The target is a response regulatory domain-containing protein.

Target sequence: MYKQIYLVDDENLVNTINTIHFRQLGLEDKVRSFTNPELALDDLRFREDTSQRTLILLDVNMPEMTGFEFLEFMELEEFGTNNEVLLVTSSDSQEDMETARQFAQYVKGFITKPLRIDHLEAYLQQASIPSRLVG

Starting minibinder sequence: MLSEEEKKRKTKEAAREWLRENGLDPDAPLEARKLRINRYAVRVDSEEIRYILFDFEGDEPGDRPAVKAKFMRRRR

In silico complex, binder last:
Amino acid sequence: MYKQIYLVDDENLVNTINTIHFRQLGLEDKVRSFTNPELALDDLRFREDTSQRTLILLDVNMPEMTGFEFLEFMELEEFGTNNEVLLVTSSDSQEDMETARQFAQYVKGFITKPLRIDHLEAYLQQASIPSRLVG
Amino acid sequence: MLSEEEKKRKTKEAAREWLRENGLDPDAPLEARKLRINRYAVRVDSEEIRYILFDFEGDEPGDRPAVKAKFMRRRR
Repeated sequence: MYKQIYLVDDENLVNTINTIHFRQLGLEDKVRSFTNPELALDDLRFREDTSQRTLILLDVNMPEMTGFEFLEFMELEEFGTNNEVLLVTSSDSQEDMETARQFAQYVKGFITKPLRIDHLEAYLQQASIPSRLVG
Repeated sequence: MLSEEEKKRKTKEAAREWLRENGLDPDAPLEARKLRINRYAVRVDSEEIRYILFDFEGDEPGDRPAVKAKFMRRRR
């Protein structure tokens, strides 16, 4: 189960709605939200325990730093794979899905907005099952 | 066409200019690396910034890298 949850979206309303989703699932105490992706990266890097299994809900289309650039900085900073990303985007572009596959060490899901609580719950249930190495 | 080594050199030059324009030390040690085709990062050895990301639009000798994102050090 995830010990930490980061919400990264430049729209504060989206972060607020997603926090309510996590509250309804009993996980609000694990949630931190950021409208500035640079601050989210800094917090992830310097938090007290960087080894805990962490979920990052990451918007793709943010001004100044896109979700894919966020992932590139995670790669450059050599973040552990305990940091798992669920990409959340306003469109289902095939180009974005193909780009997301380049970050498979972090990206575990790709969901179009709006993120619904039943989709989030389904993801969390799947993610709580120990994964096997898949070829 | 610009080689990977030429793109790294141009990217480092662009990073020094960006640092100067933003009141940062343009003589900070720099290391350029290729992330993807036409996608380069410069690591900056300074207390204020860590990375600058650059794109090339193509391989023509006149093409120059453009700053696309940066990751600043915020912790003091």

All structures and binding effects described here were computed, and none was measured.

## Arg36→Thr

With Arg36→Thr, predicted binding fell sharply. In the parent sequence, Arg36 on the binder's first strand formed a salt bridge with target Glu75, hydrogen-bonded to Gln102 and rested against Phe103. Threonine is uncharged and probably too short to span those partners, though the variant had no reliable bound model to confirm this.

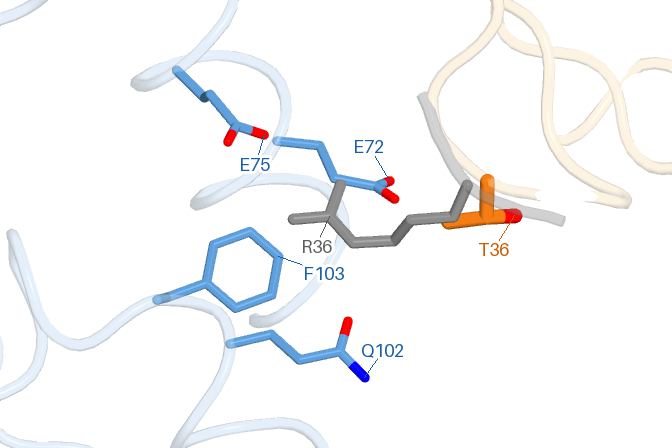
Arg36→Thr laid onto the parent's pose near target Glu75, Gln102 and Phe103, with the old side chain gray, the new one orange and target residues blue. In every panel, a dashed line is a polar contact in that particular model; the text counts only contacts that most of the models share.

## Arg36→Phe

The binder bearing Arg36→Phe was predicted to do far worse than the parent sequence and could not be placed with confidence. A ring might lie against target Phe103, but it offers no charge for Glu75 and no hydrogen bond for Gln102. Bulk alone apparently could not replace arginine.

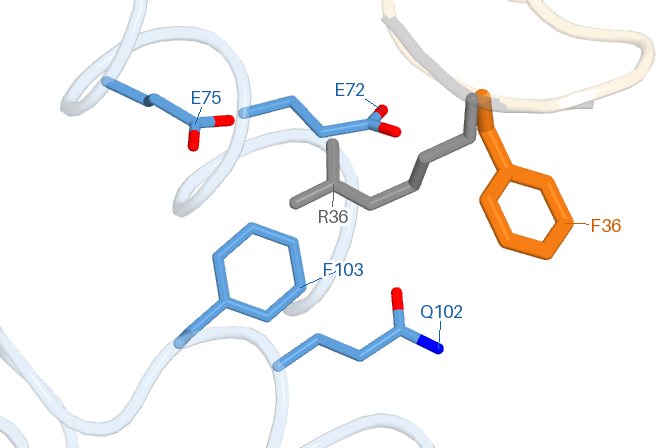
Arg36→Phe laid onto the parent's pose near target Glu75, Gln102 and Phe103.

## Arg36→Asn/Lys68→Arg

For Arg36→Asn/Lys68→Arg, modelled binding went far down, again without a dependable pose. Asparagine can hydrogen-bond but lacks arginine's reach and charge. Binder Lys68, on the fourth strand, had only grazed target Glu64 and Glu69. The changes were not separated, although the earlier variants made the loss of Arg36 the likelier cause.

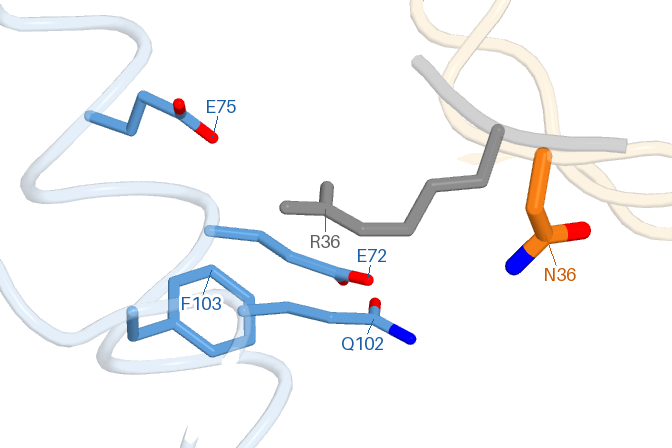
Arg36→Asn beside target Glu72, Glu75, Gln102 and Phe103.

## Phe71→Trp

The binder with Phe71→Trp was predicted to outbind the parent sequence by a wide margin. On the fourth strand, Phe71 had lain against target Glu38, Leu41, Phe73 and Glu77. Tryptophan left Glu38, kept the others, reached Arg45 and Phe79, and hydrogen-bonded to Asp42. Its larger ring and NH donor seemed to suit this partly greasy, partly charged site.

Nearby, binder Arg43 and Arg50 gained salt bridges to target Glu77 and Asp42, and binder Arg50 and Arg73 no longer crowded the like-charged target Arg45. This variant became the parent sequence.

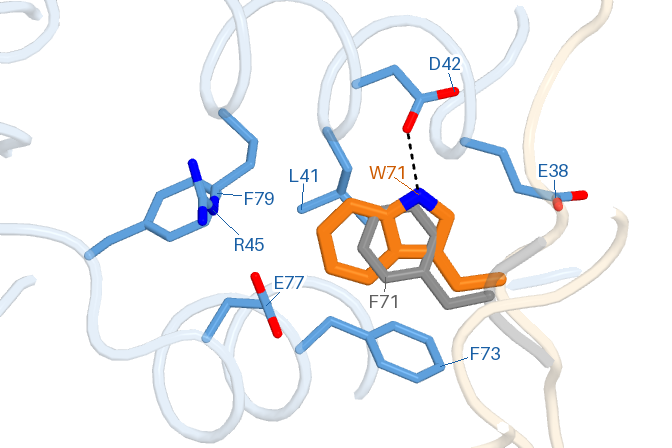
Phe71→Trp among target Leu41, Asp42, Arg45, Phe73, Glu77 and Phe79.

## Lys70→Glu

Lys70→Glu came with a predicted loss of affinity. Binder Lys70, on the fourth strand, had formed a salt bridge with target Glu38, and glutamate put a negative charge beside that acid instead. The new salt bridges from binder Arg43 and Arg50 also disappeared. Trading attraction for repulsion plausibly explained the loss, and lysine stayed.

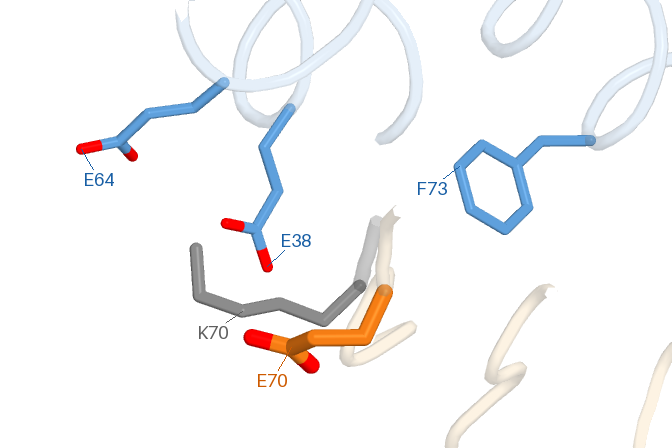
Lys70→Glu near target Glu38, Glu64 and Phe73.

## Ala69→His/Arg74→Ala

Ala69→His/Arg74→Ala gave a much worse binder in the predictions. Binder Ala69, on the fourth strand, had fitted against target Glu69 and Phe73, whereas histidine touched only Glu69. In the binder's tail, Ala74 kept the backbone hydrogen bond to target Asp42 but lost arginine's contact with Leu39. Crowding at one site or lost contact at the other could have been responsible, and neither change was kept.

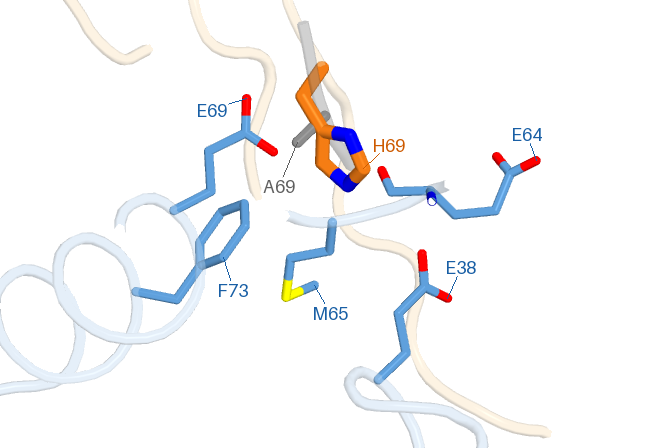
Ala69→His near target Met65, Glu69 and Phe73.

## Lys68→Ser/Met72→Glu

In the presence of Lys68→Ser/Met72→Glu, predicted binding improved. Where binder Lys68 had merely brushed the surface, the short serine hydrogen-bonded to target Glu69. Binder position 72, also on the fourth strand, lost methionine's side-chain contact with target Glu38 but kept its backbone hydrogen bond there. The serine bond was an appealing explanation, but this pair alone could not settle the credit. Both changes entered the parent sequence.

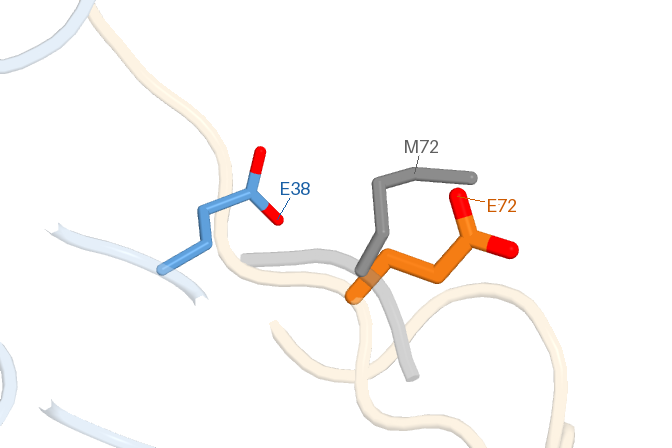
Met72→Glu beside target Glu38.

## Trp18→Tyr

The binder bearing Trp18→Tyr underperformed the parent sequence in the calculations. Neither residue, on the binder's first helix, touched the target consistently, so the contacts did not explain the loss. Tryptophan may have supported the binder's own fold, and it was retained.

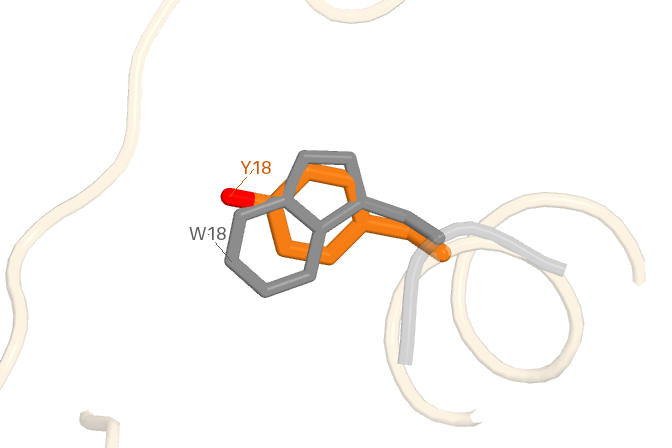
Trp18→Tyr, with no target residue close enough to draw.

## Lys10→Leu

After Lys10→Leu, predicted binding stayed about where it was. This position on the binder's first helix had no lasting target contact with either side chain, so there was probably little to gain or lose. The parent sequence kept lysine.

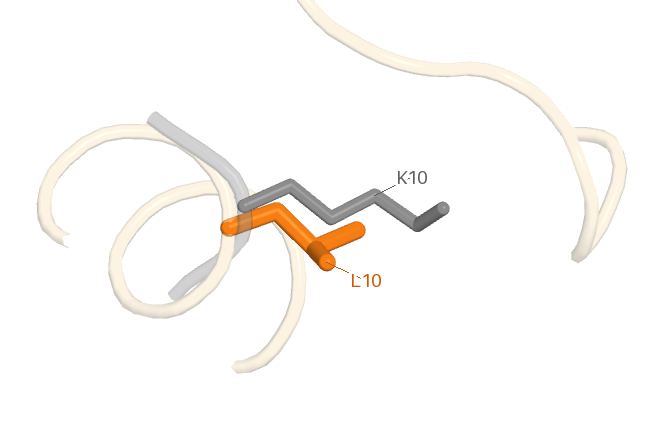
Lys10→Leu, with no target residue close enough to draw.

## Tyr51→Ser

The binder with Tyr51→Ser was expected to bind less well than the parent sequence. Tyr51, on the third strand, had covered target Phe73, Leu76 and Glu77 and hydrogen-bonded to Glu77. Serine touched only Phe73, and binder Leu35 also lost contact with Leu76. Small gains elsewhere apparently did not make up for uncovering this hydrophobic patch.

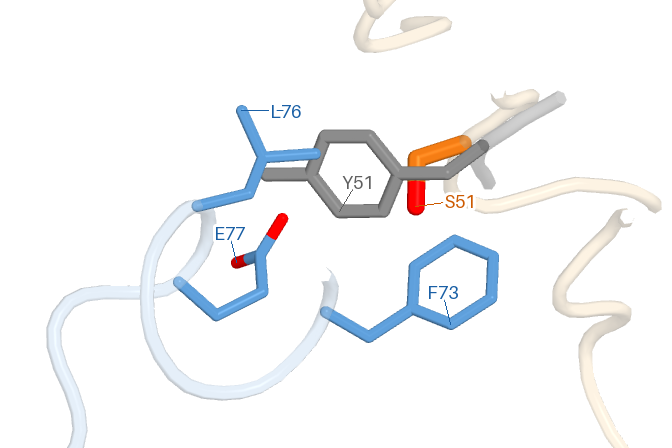
Tyr51→Ser facing target Phe73, Leu76 and Glu77.

## Tyr51→Ile

Tyr51→Ile carried a large predicted drop in affinity. Isoleucine still touched target Phe73, Leu76 and Glu77 but made no hydrogen bond. Binder Ser68 and Lys70 also lost their links to target Glu69 and Glu38. Since isoleucine fared worse than serine, hydrophobic contact alone seemed insufficient. Tyrosine's flat ring and far-reaching hydroxyl probably both mattered, so it stayed.

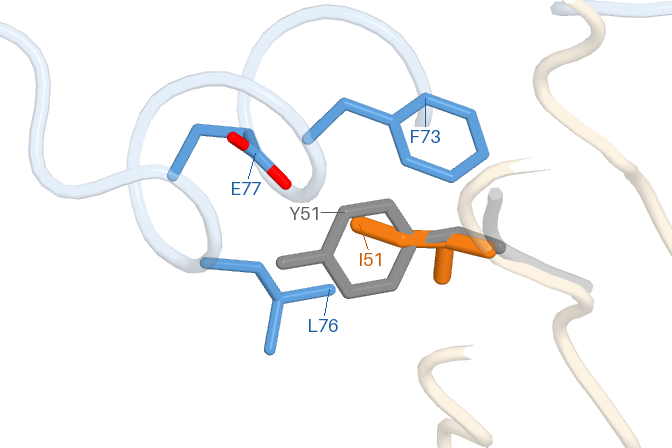
Tyr51→Ile facing target Phe73, Leu76 and Glu77.

## Trp71→Tyr

Trp71→Tyr made for a worse binder as modelled. Tyrosine kept a hydrogen bond to target Asp42 and added one to Arg45, but lost contact with Glu77. The salt bridges from binder Arg43 and Lys70 went too. Taken with the phenylalanine result, this suggested that the site favored the size and shape of tryptophan's double ring, beyond its hydrogen bond. Tryptophan remained.

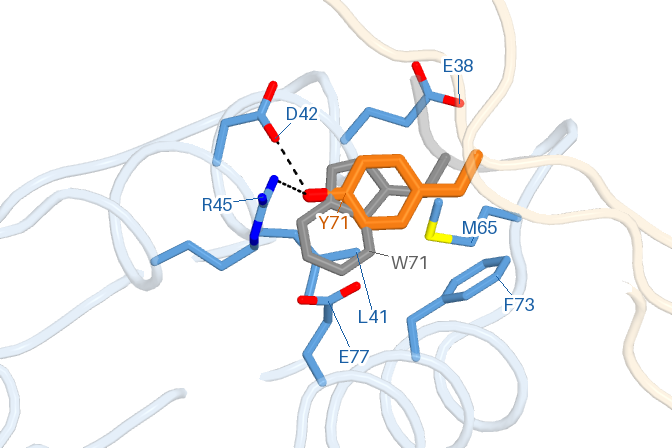
Trp71→Tyr among target Leu41, Asp42, Arg45, Phe73 and Glu77.

## Asp55→Ser

With Asp55→Ser present, computed binding was enhanced. Neither residue, on the binder's third strand, made steady contact with the target, and the only addition was binder Arg74 settling against target Glu38. The contacts therefore explained little. Removing a negative charge may have helped against this acidic surface, or serine may have suited the strand better. The change was carried forward.

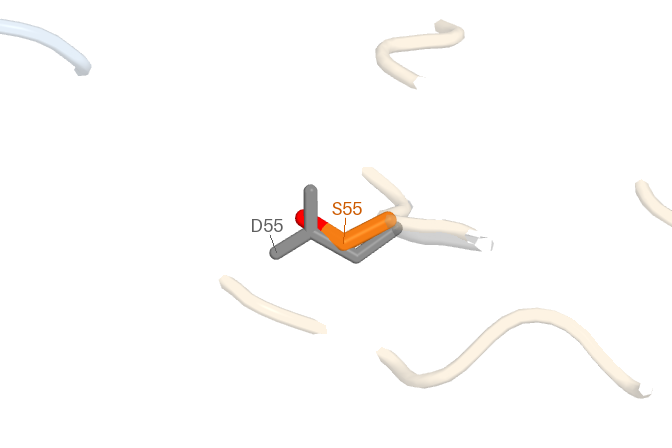
Asp55→Ser, with no target residue close enough to draw.

## Glu72→Met

The binder bearing Glu72→Met, a return to the starting residue, was predicted to perform like the parent sequence. The backbone hydrogen bond to target Glu38 persisted, the neighboring like charge was gone, and binder Arg50 gained a salt bridge to target Asp42, all without clear benefit. This side chain seemed to matter little, which pointed to Ser68 as the likelier source of the earlier paired gain. Glutamate stayed.

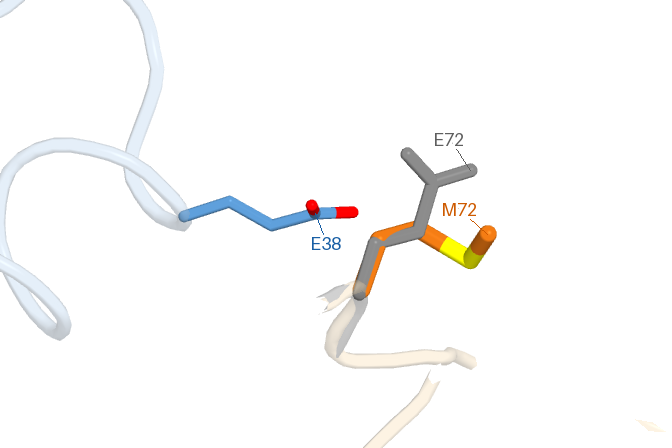
Glu72→Met on the binder beside target Glu38.

## Leu35→His

With Leu35→His, predicted binding went down. Leu35, on the first strand, had rested on target Glu72 and Leu76. Histidine kept both and added a hydrogen bond to Glu75, but binder Arg36 and Arg74 lost salt bridges to target Glu72 and Asp42. Those losses, or a polar ring against greasy Leu76, may have outweighed the new bond. Leucine was kept.

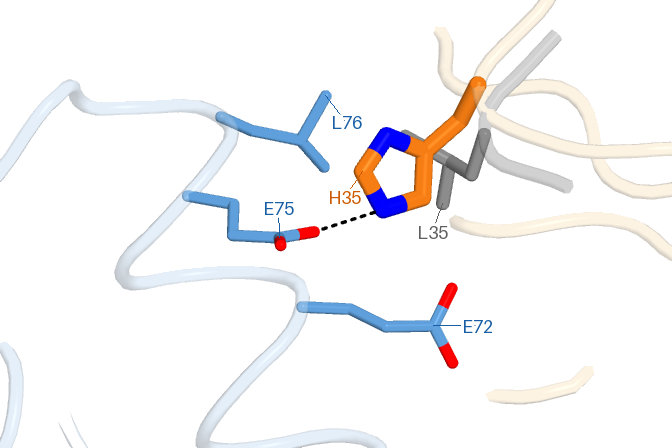
Leu35→His beside target Glu72, Glu75 and Leu76.

## Arg33→Phe

The binder with Arg33→Phe roughly matched the parent sequence in predicted binding. Both side chains, on the first strand, leaned on target Leu76. Unlike binder Arg36, this arginine had no salt bridge to lose, and its carbon chain apparently served as well as a ring. The change was not adopted.

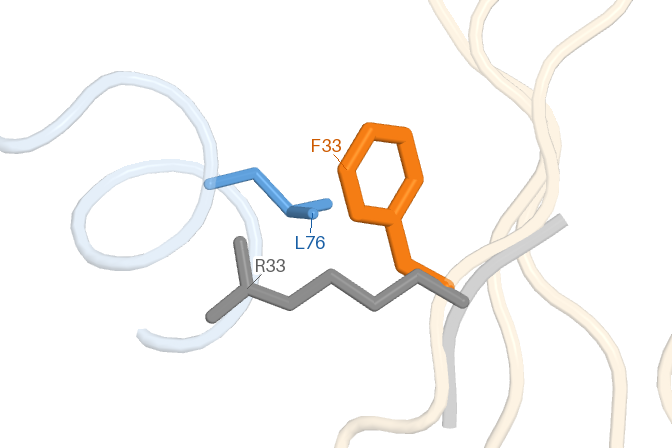
Arg33→Phe against target Leu76.

## Leu53→Phe

Leu53→Phe brought a steep predicted loss of affinity, and no trustworthy bound arrangement emerged. Leu53, on the binder's third strand, had nestled against target Glu69 and Phe73. A larger, rigid ring probably did not fit there, though that could not be checked without a pose. Leucine stayed.

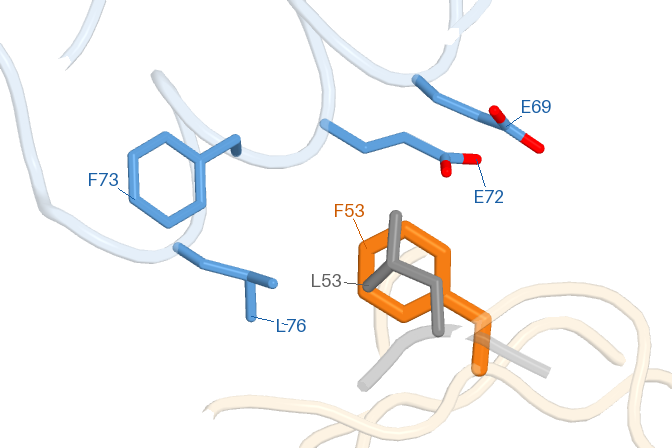
Leu53→Phe near target Glu69, Glu72, Phe73 and Leu76.

## Lys12→Glu

Lys12→Glu produced no clear change in predicted binding and was not kept. Neither residue, on the binder's first helix, held a contact with the target. Charge reversal seemed harmless here, unlike at binder Lys70, which faced a target acid directly.

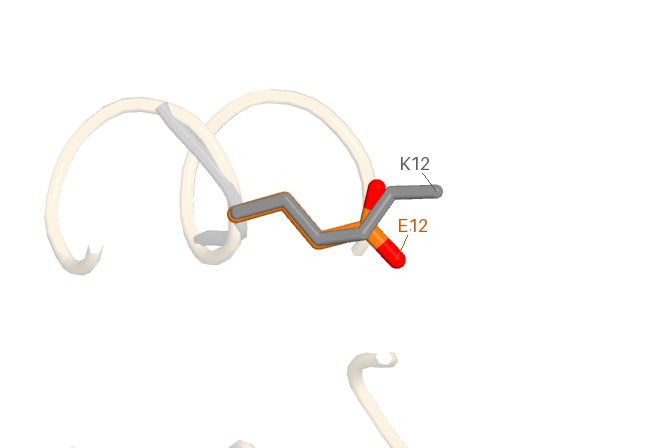
Lys12→Glu, with no target residue close enough to draw.

## What the predictions favored

The best design carried Asp55→Ser/Lys68→Ser/Phe71→Trp/Met72→Glu. It was predicted to bind far better than the start, with a confidently modelled interface.

Final sequence: MLSEEEKKRKTKEAAREWLRENGLDPDAPLEARKLRINRYAVRVDSEEIRYILFSFEGDEPGDRPAVSAKWERRRR

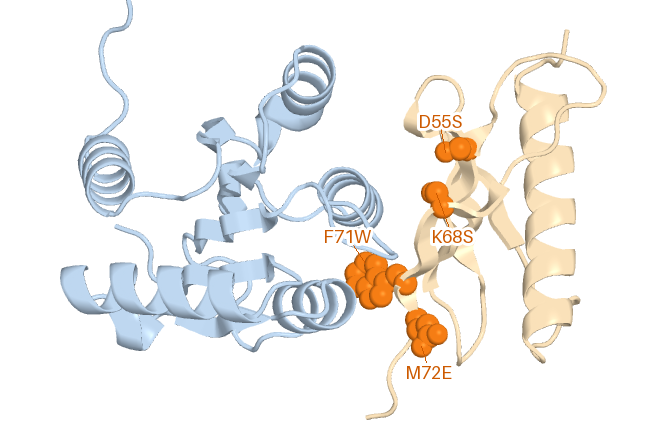
The final complex, with the target pale blue, the binder pale orange and side chains that differ from the start as orange spheres.

The predictions favored a binder sheet covering the hydrophobic patch around target Leu41, Phe73 and Leu76. Binder position 71 did best with tryptophan and position 51 with tyrosine, each combining a broad ring with a hydrogen bond to a target acid, Asp42 and Glu77 respectively. Leucine suited binder positions 35 and 53, and a small residue probably suited 69.

Around that patch, the models favored positive side chains paired with target acids. Binder Arg36 reached Glu72 and Glu75, and Lys70 paired with Glu38. Binder Arg39 and Arg74 made further salt bridges, though neither was tested alone. Serine was favored at binder position 55 and probably at 68, where it bonded to target Glu69, while positions 10, 12, 33 and 72 tolerated the changes tried.

The predictions argued against replacing Arg36, putting an acid at binder position 70, enlarging Leu53, or swapping Trp71, Tyr51 or even the noncontacting Trp18 for something smaller. An extra hydrogen bond was not enough to improve predicted binding when existing packing or salt bridges were lost with it.